Student: The target is a helix-turn-helix protein from Gammaproteobacteria, with this sequence: MAIPAPDQTEQDRRILTEATVNAATQLGLTNSRLAEVIGVSDSTVSRMKRGRYHLDPGAKEWELSLLLVRLFRSLGAICAGDGAVMRQWMASHNRDLRGVPEEAIRRVDGLVEVVDYLDAHRAVA

The starting design is an 82-residue minibinder: SPEERLKELGEEKGVFSPAEGRLLERSPINAILDAKSIEEVKKLREEVKKMEGVSEEAKKWFVEIANAKIRILELEEAQARR

The predicted pose of the binder on its target:
């Protein structure tokens, strides 16, 4: 397992930043909530959405954003890409997770738990 | 296949892209989440501690993610024995 080369990183920074913004939008996260989930300021999220900032692969924001994108892809596969269904799932109390997924992802262990849960349900379904 | 059609639909709506998929595949996070044994996650955890070009703060996050996955696997293993 190795860190990607720096020149690949420039394109990867743009790709992940755009994917993260798309995931947050489709999941119904506010700028403030996205900032909290990936560990950046509200102003950084605003800059990301305007194309004025790209995520840093050397910082925690990178790994948290990858987790969020993985969450989005797993939920999207289960929901056949239906944004309304995806947003409803994020906002609704989930008995198995013992909480609301949108609230759970504010913490790293909750984010990991939600992703793991979705992956398990995608494999069964 | 149904799975391929769902993927195609996701790409049409801009939900999924091959580029972000390849990025996820190369990530240590993806390897940790895909791991099926506690031993495998523990190996990955030690590897991320030695990564160069990653801040110490980011390494703490890798470790926290690995520990969360270990806890999940430990619960599954305990249930399987019972």

How does it sit on the target?

Tutor: Every structure and outcome here is computed, and none is measured. The binder's helix 2 lays L23 against target D12 and L16. Helix 3 sets I29 and L33 against target L67, while binder N30 and D34 engage target R70. Along helix 5, W61, F62, I65 and I72 cover a surface that includes target K60, E63, V108 and V112.

Student: What does the substitution I29K do to the binder?

Tutor: Computed binding goes down sharply. Binder I29 rests against target E63 and L67, and the lysine variant cannot be placed reliably. Burying a charge beside that leucine probably costs more than the nearby glutamate repays.

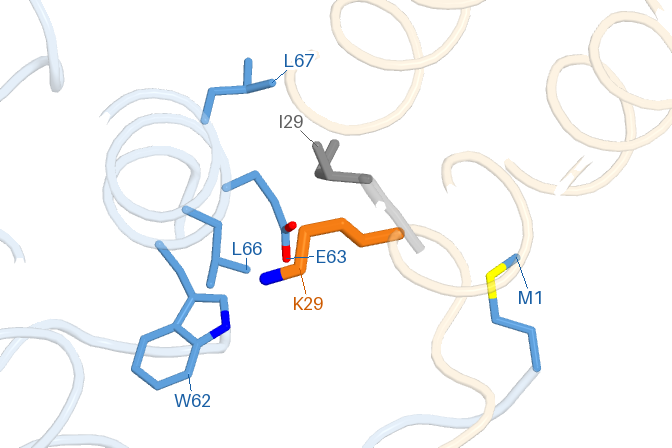
I29K overlaid on the earlier pose, with the old side chain gray, the new one orange and target residues, including E63 and L67, blue. Only one of the repeated predictions is pictured each time, with dashes for its possible hydrogen bonds; a bond that most other predictions lack is treated as absent in the text.

Student: And L33E?

Tutor: It is predicted to be very damaging. Binder L33 touches target L67, R70 and V115, while the variant's position is uncertain. Glutamate can pair with arginine, but this largely nonpolar site seems to need a hydrocarbon side chain.

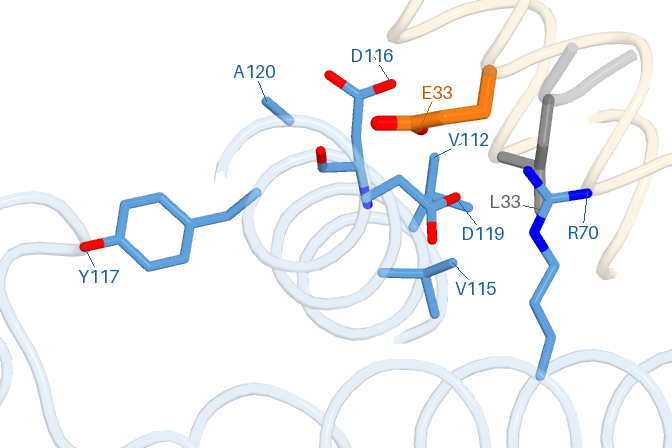
L33E overlaid on the earlier pose, near target R70, V115 and D116.

Student: What about L23F?

Tutor: Predicted binding is reduced. The leucine fits against target D12 and L16, and no dependable arrangement emerges with phenylalanine. The rigid ring may be too bulky here.

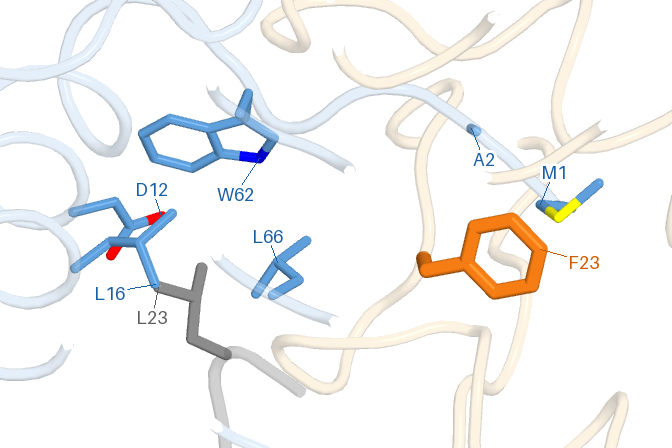
L23F overlaid on the earlier pose, near target D12, L16 and W62.

Student: How does I65M+K69R fare?

Tutor: The pair is predicted to weaken binding. Binder I65 meets target L67 and V112, and binder K69 forms a salt bridge with target D116. The new contacts are uncertain. Both substitutions keep the chemical class, so shape may matter, but neither can be blamed alone.

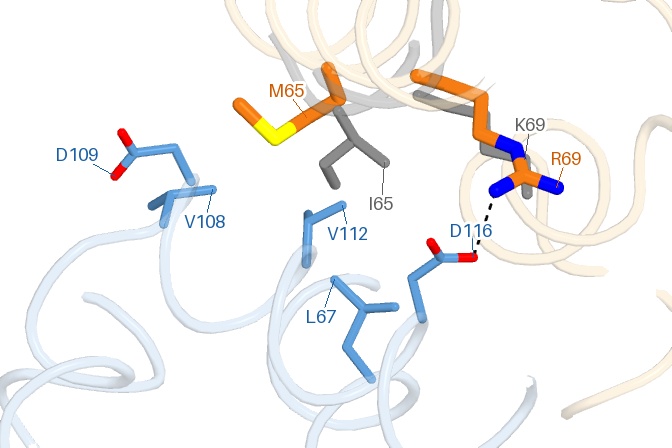
I65M+K69R beside target L67, V112 and D116.

Student: What happens with F16S+W61F?

Tutor: Predicted binding is essentially unchanged, so the start remains the incumbent, the best design so far. Binder S16 gives up target G76 but adds a hydrogen bond to target R73. Binder F61 keeps target K60 and V108 and adds E63 and L64, while binder I65 loses target L67. Gains and losses may cancel.

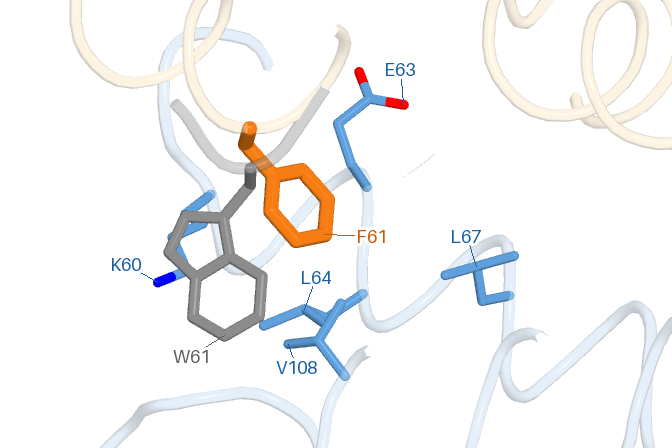
W61F among target K60, E63, L64 and V108.

Student: And L23E+E52F?

Tutor: This variant is less likely to bind, by the model, and has no clear placement. Replacing binder L23 with glutamate would put like charges together at target D12. Binder E52 has no consistent target contact, though its replacement could also contribute.

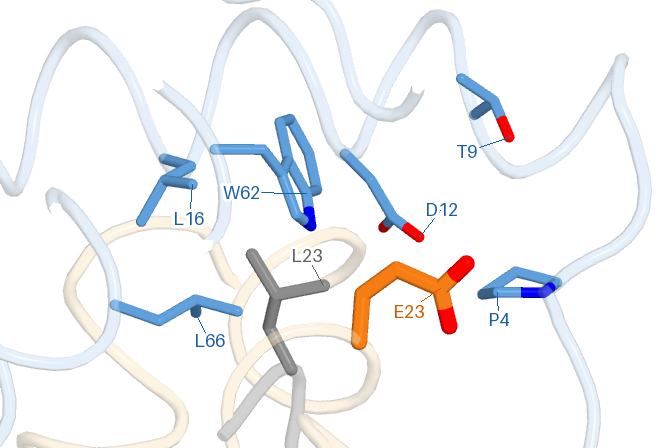
L23E overlaid on the earlier pose, near target D12 and L16.

Student: What does E64D do?

Tutor: Computed binding goes down. Both side chains only graze target V108, so the contacts do not explain it. Aspartate's lower preference for helices is a possible cause.

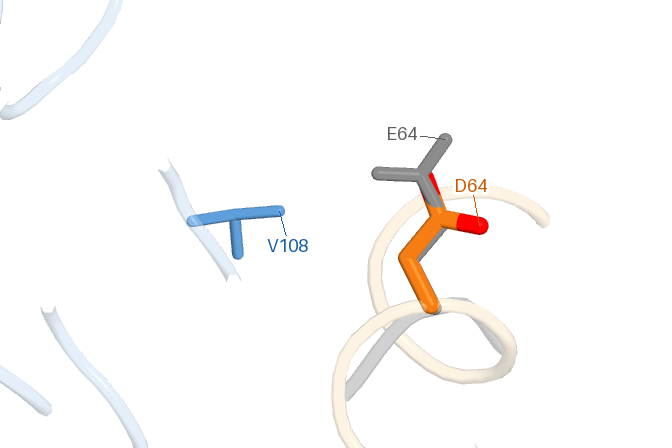
E64D beside target V108.

Student: How about E57L?

Tutor: It is predicted to be damaging. Binder E57 lies against target K60, and where the leucine would sit is unclear. Losing a negative charge beside that lysine may be the cost.

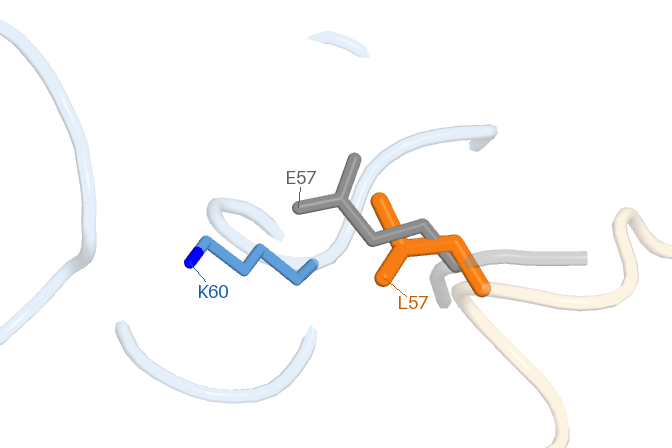
E57L beside target K60.

Student: Suppose the step is K13L+I65Y?

Tutor: Predicted binding is greatly reduced, with no trustworthy pose. Binder K13 only brushes target A80, whereas binder I65 nestles against target L67 and V112. Tyrosine may crowd that patch, although this step does not separate the substitutions.

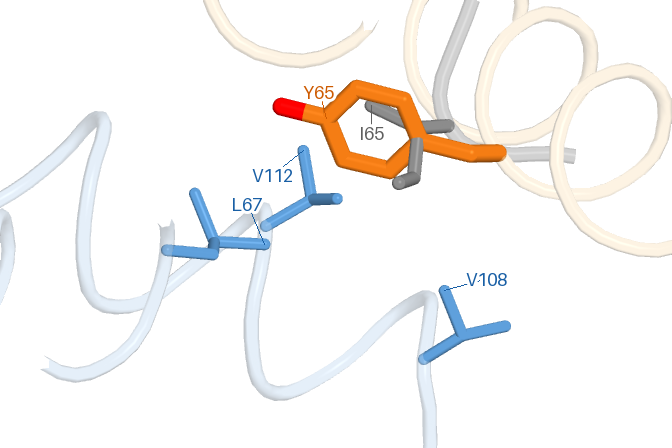
I65Y near target L67, V108 and V112.

Student: And I29Y+E64D?

Tutor: Computed binding falls steeply, and the variant's contacts are unresolved. E64D alone does less harm, which points to I29Y for the extra loss. Its ring probably overfills the space against target E63 and L67.

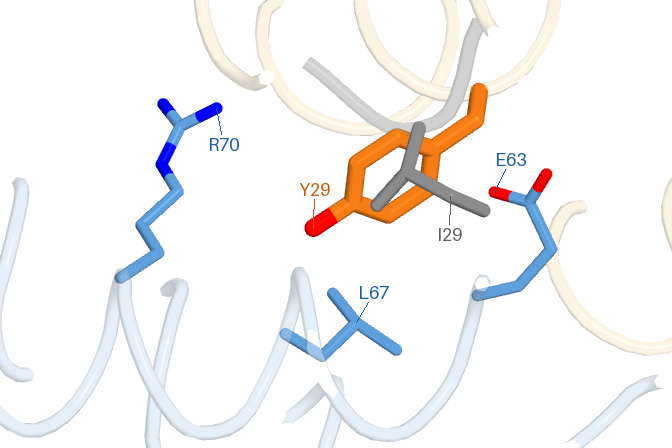
I29Y near target E63, L67 and R70.

Student: What about A58L?

Tutor: It is predicted to strengthen binding, and this variant becomes the incumbent. Binder A58 scarcely reaches target G58, while leucine rests against both G58 and E63 of the target. The added packing apparently outweighs a lost hydrogen bond from binder S55 to the backbone of target G58.

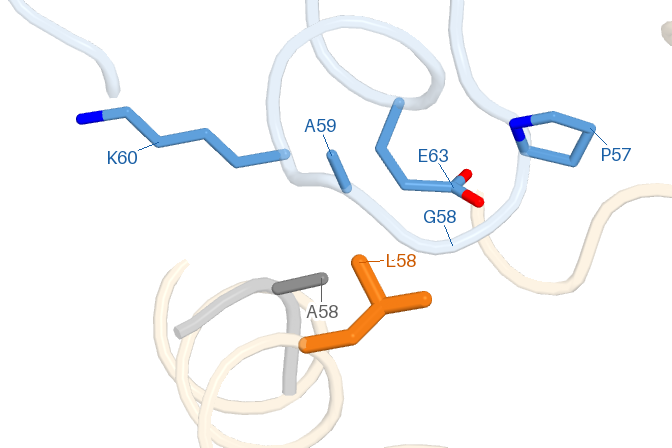
A58L beside target G58, K60 and E63.

Student: With A58L carried forward, what does G10F+I29Y do?

Tutor: The design is much less likely to bind, by the model, and cannot be positioned with confidence. Binder G10 has no regular partner on the target. Tyrosine again replaces the isoleucine facing target E63 and L67, which is consistent with crowding, though G10F may add harm.

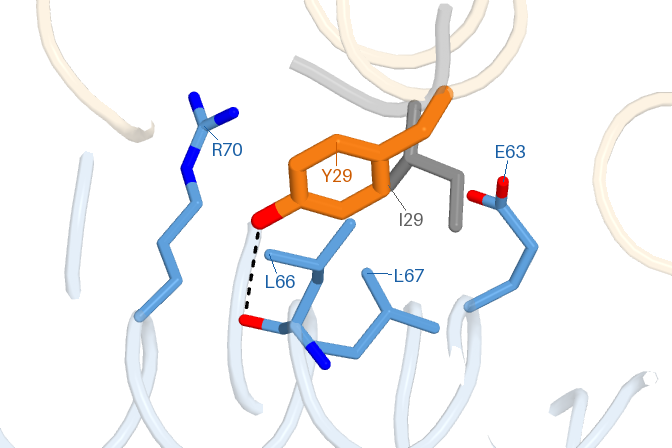
I29Y among target E63, L66, L67 and R70.

Student: How does L23F+I29V fare?

Tutor: It is predicted to weaken binding greatly. Binder F23 keeps target D12 but trades I15 and L16 for target W62, while binder V29 retains the isoleucine's partners. The binder shifts, and its V15, A19 and E20 lose target F72, I15 and A19, respectively. The ring may lever helix 2 away, but the smaller valine could share the blame.

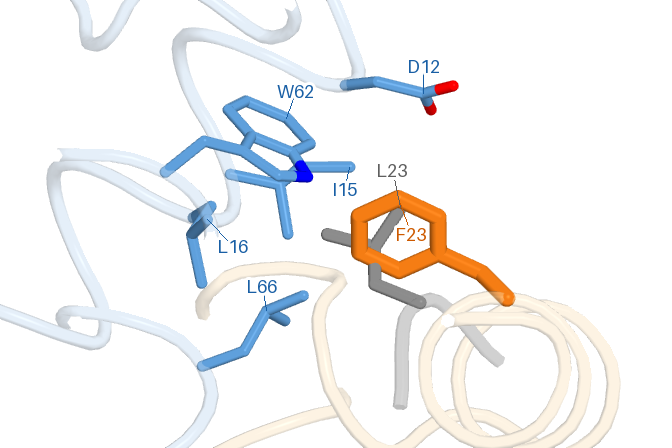
L23F among target D12, I15, L16 and W62.

Student: And L6M?

Tutor: It is predicted to be tolerated, and the incumbent stays. Binder L6 has no steady contact, whereas methionine reaches target A77 and A80. These extra contacts bring no evident benefit.

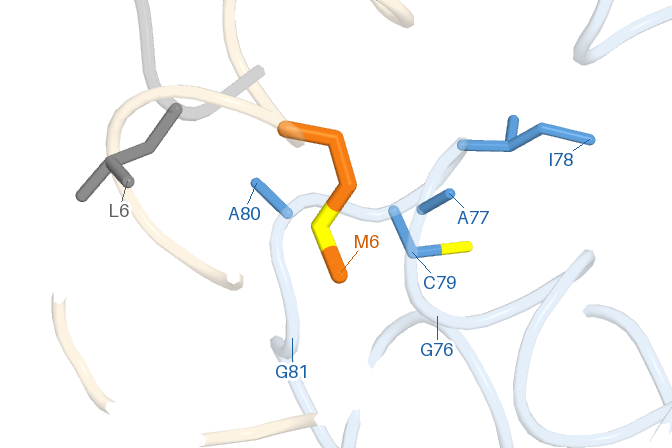
L6M near target A77, A80 and G81.

Student: What happens with K13S+P28I?

Tutor: Predicted binding is reduced. Binder K13 skims target A80, while S13 makes a backbone hydrogen bond with target N22. Neither residue at binder position 28 holds a contact here. Binder N30 gains packing against target R70, and binder I65 loses target L67. That loss also occurs in a neutral step, so the cause is unclear.

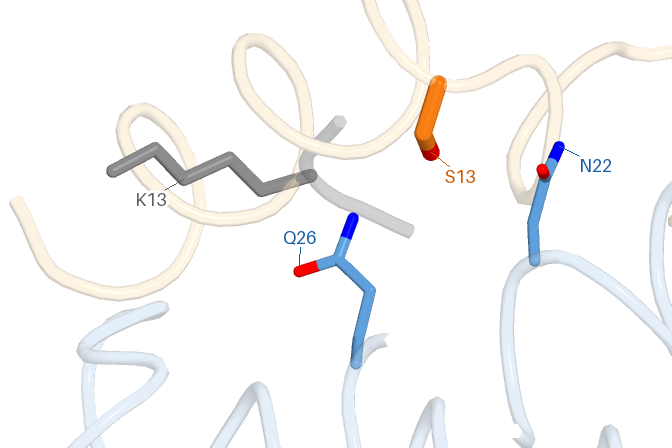
K13S near target N22 and Q26, with the old binder overlaid on the new pose.

Student: What about F16Y?

Tutor: Computed binding stays about level, and the substitution is not kept. Either ring lies against target R73, so the hydroxyl seems to add little. Binder W61 gains target L64, while binder I65 slips from target L67 and V112.

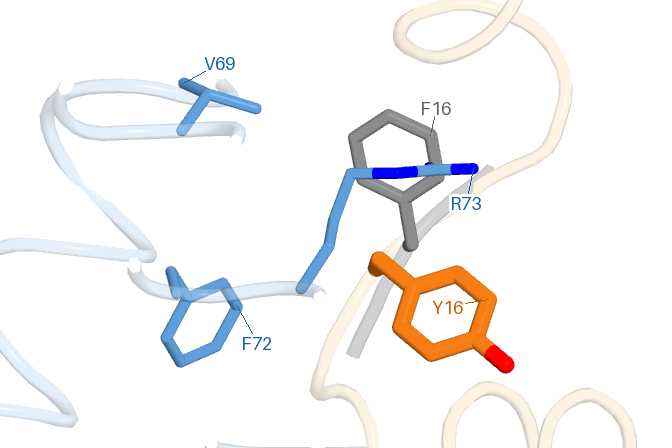
F16Y beside target V69, F72 and R73.

Student: And W61L+F62W?

Tutor: Computed binding goes up substantially, making this the incumbent. Binder L61 keeps target K60 and V108 and adds E63 and L64. Binder W62 still leans on target E63 and now hydrogen-bonds to it, which a phenylalanine side chain cannot do. Binder E57 regains target K60, while binder L58 loses target G58. Since F61 reaches the same partners as L61 in a neutral step, the new hydrogen bond is a plausible cause, but neither substitution is tested alone.

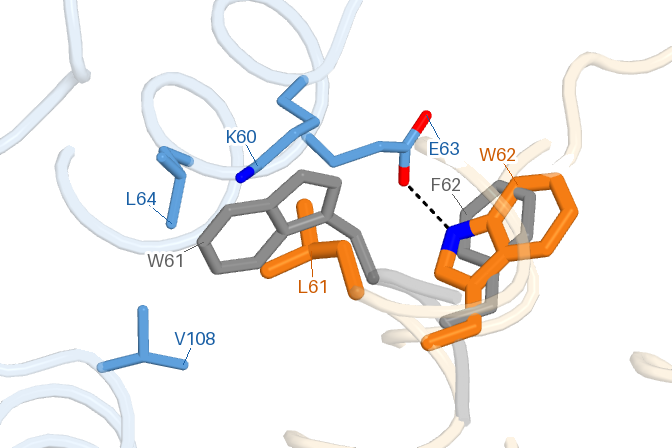
W61L+F62W against target K60, E63, L64 and V108.

Student: On that design, what does E20V+N30S do?

Tutor: The pair is predicted to be advantageous and is carried forward. Binder E20 touches target A19 and V69 and forms a salt bridge with target R73; valine only brushes these and target I15. Binder S30 preserves the hydrogen bond to target R70. Binder L6, K13 and V15 gain contacts with target G81, N22 and A19, respectively, while binder L9, L23 and L24 lose some packing. Smaller side chains may let the surfaces settle differently, but the contacts give no clear explanation.

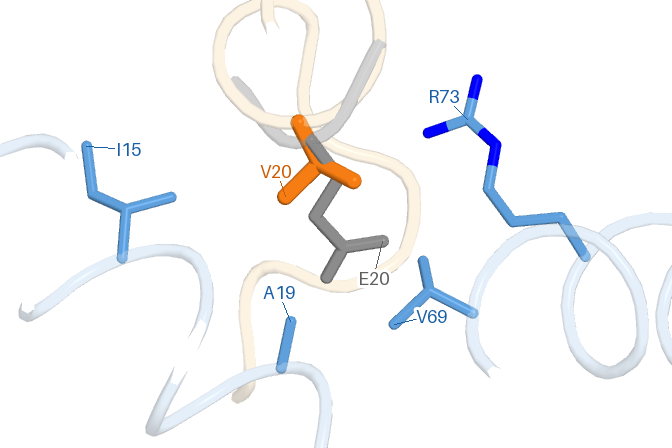
E20V near target I15, A19, V69 and R73.

Student: How about L6N+A68I?

Tutor: Predicted binding is about the same, so the incumbent stands. Binder I68 adds target V108 to the alanine's partners, D109 and V112, while binder N6 lets go of target G81. Binder I65 and I72 lose target L67 and V112, respectively, and the salt bridge from binder R71 to target D109 disappears. The added bulk may simply trade one contact for others.

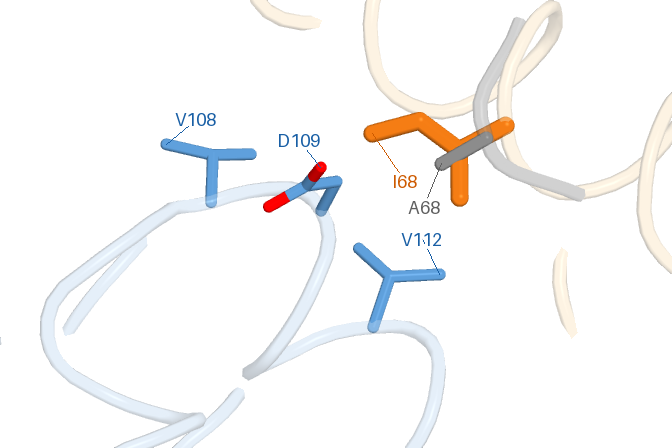
A68I beside target V108, D109 and V112.

Student: Which design comes out best overall?

Tutor: The one carrying E20V+N30S+A58L+W61L+F62W, whose predicted binding is greatly improved over the start, with a confidently modelled interface. Its sequence is: SPEERLKELGEEKGVFSPAVGRLLERSPISAILDAKSIEEVKKLREEVKKMEGVSEELKKLWVEIANAKIRILELEEAQARR

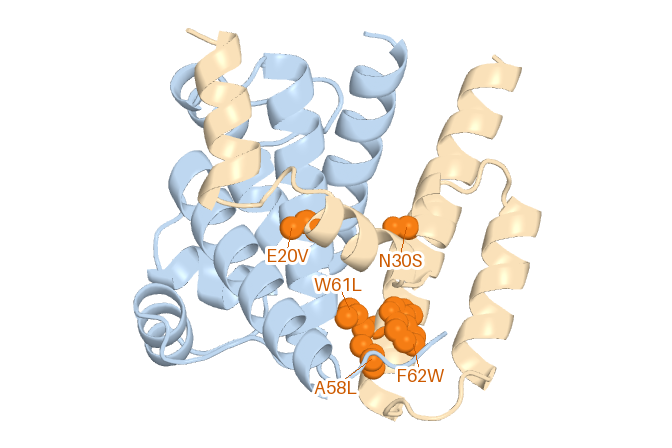
The whole final complex, with the target pale blue, the binder pale orange and side chains that differ from the start as orange spheres.

Student: What does this target want from a binder?

Tutor: The predictions favor medium-sized aliphatic side chains at the core: binder L23 against target L16, I29 against target L66 and L67, L33 along target R70, and I65 against target L67 and V112. Around target E63, they favor leucine at binder position 58, plus L61 together with a tryptophan at 62 that can donate a hydrogen bond.

The preferred design surrounds this core with polar partners: binder S30 and D34 for target R70, binder E57 for target K60, and binder R26, K69 and R71 for target D12, D116 and D109, respectively. Valine at binder position 20 is favored in combination with S30, and binder positions 6 and 16 appear permissive.

The predictions argue against charges at binder positions 23, 29 and 33, and against E57L and E64D. They also disfavor aromatic rings at 23 and probably at 29 and 65, where the evidence comes from paired substitutions.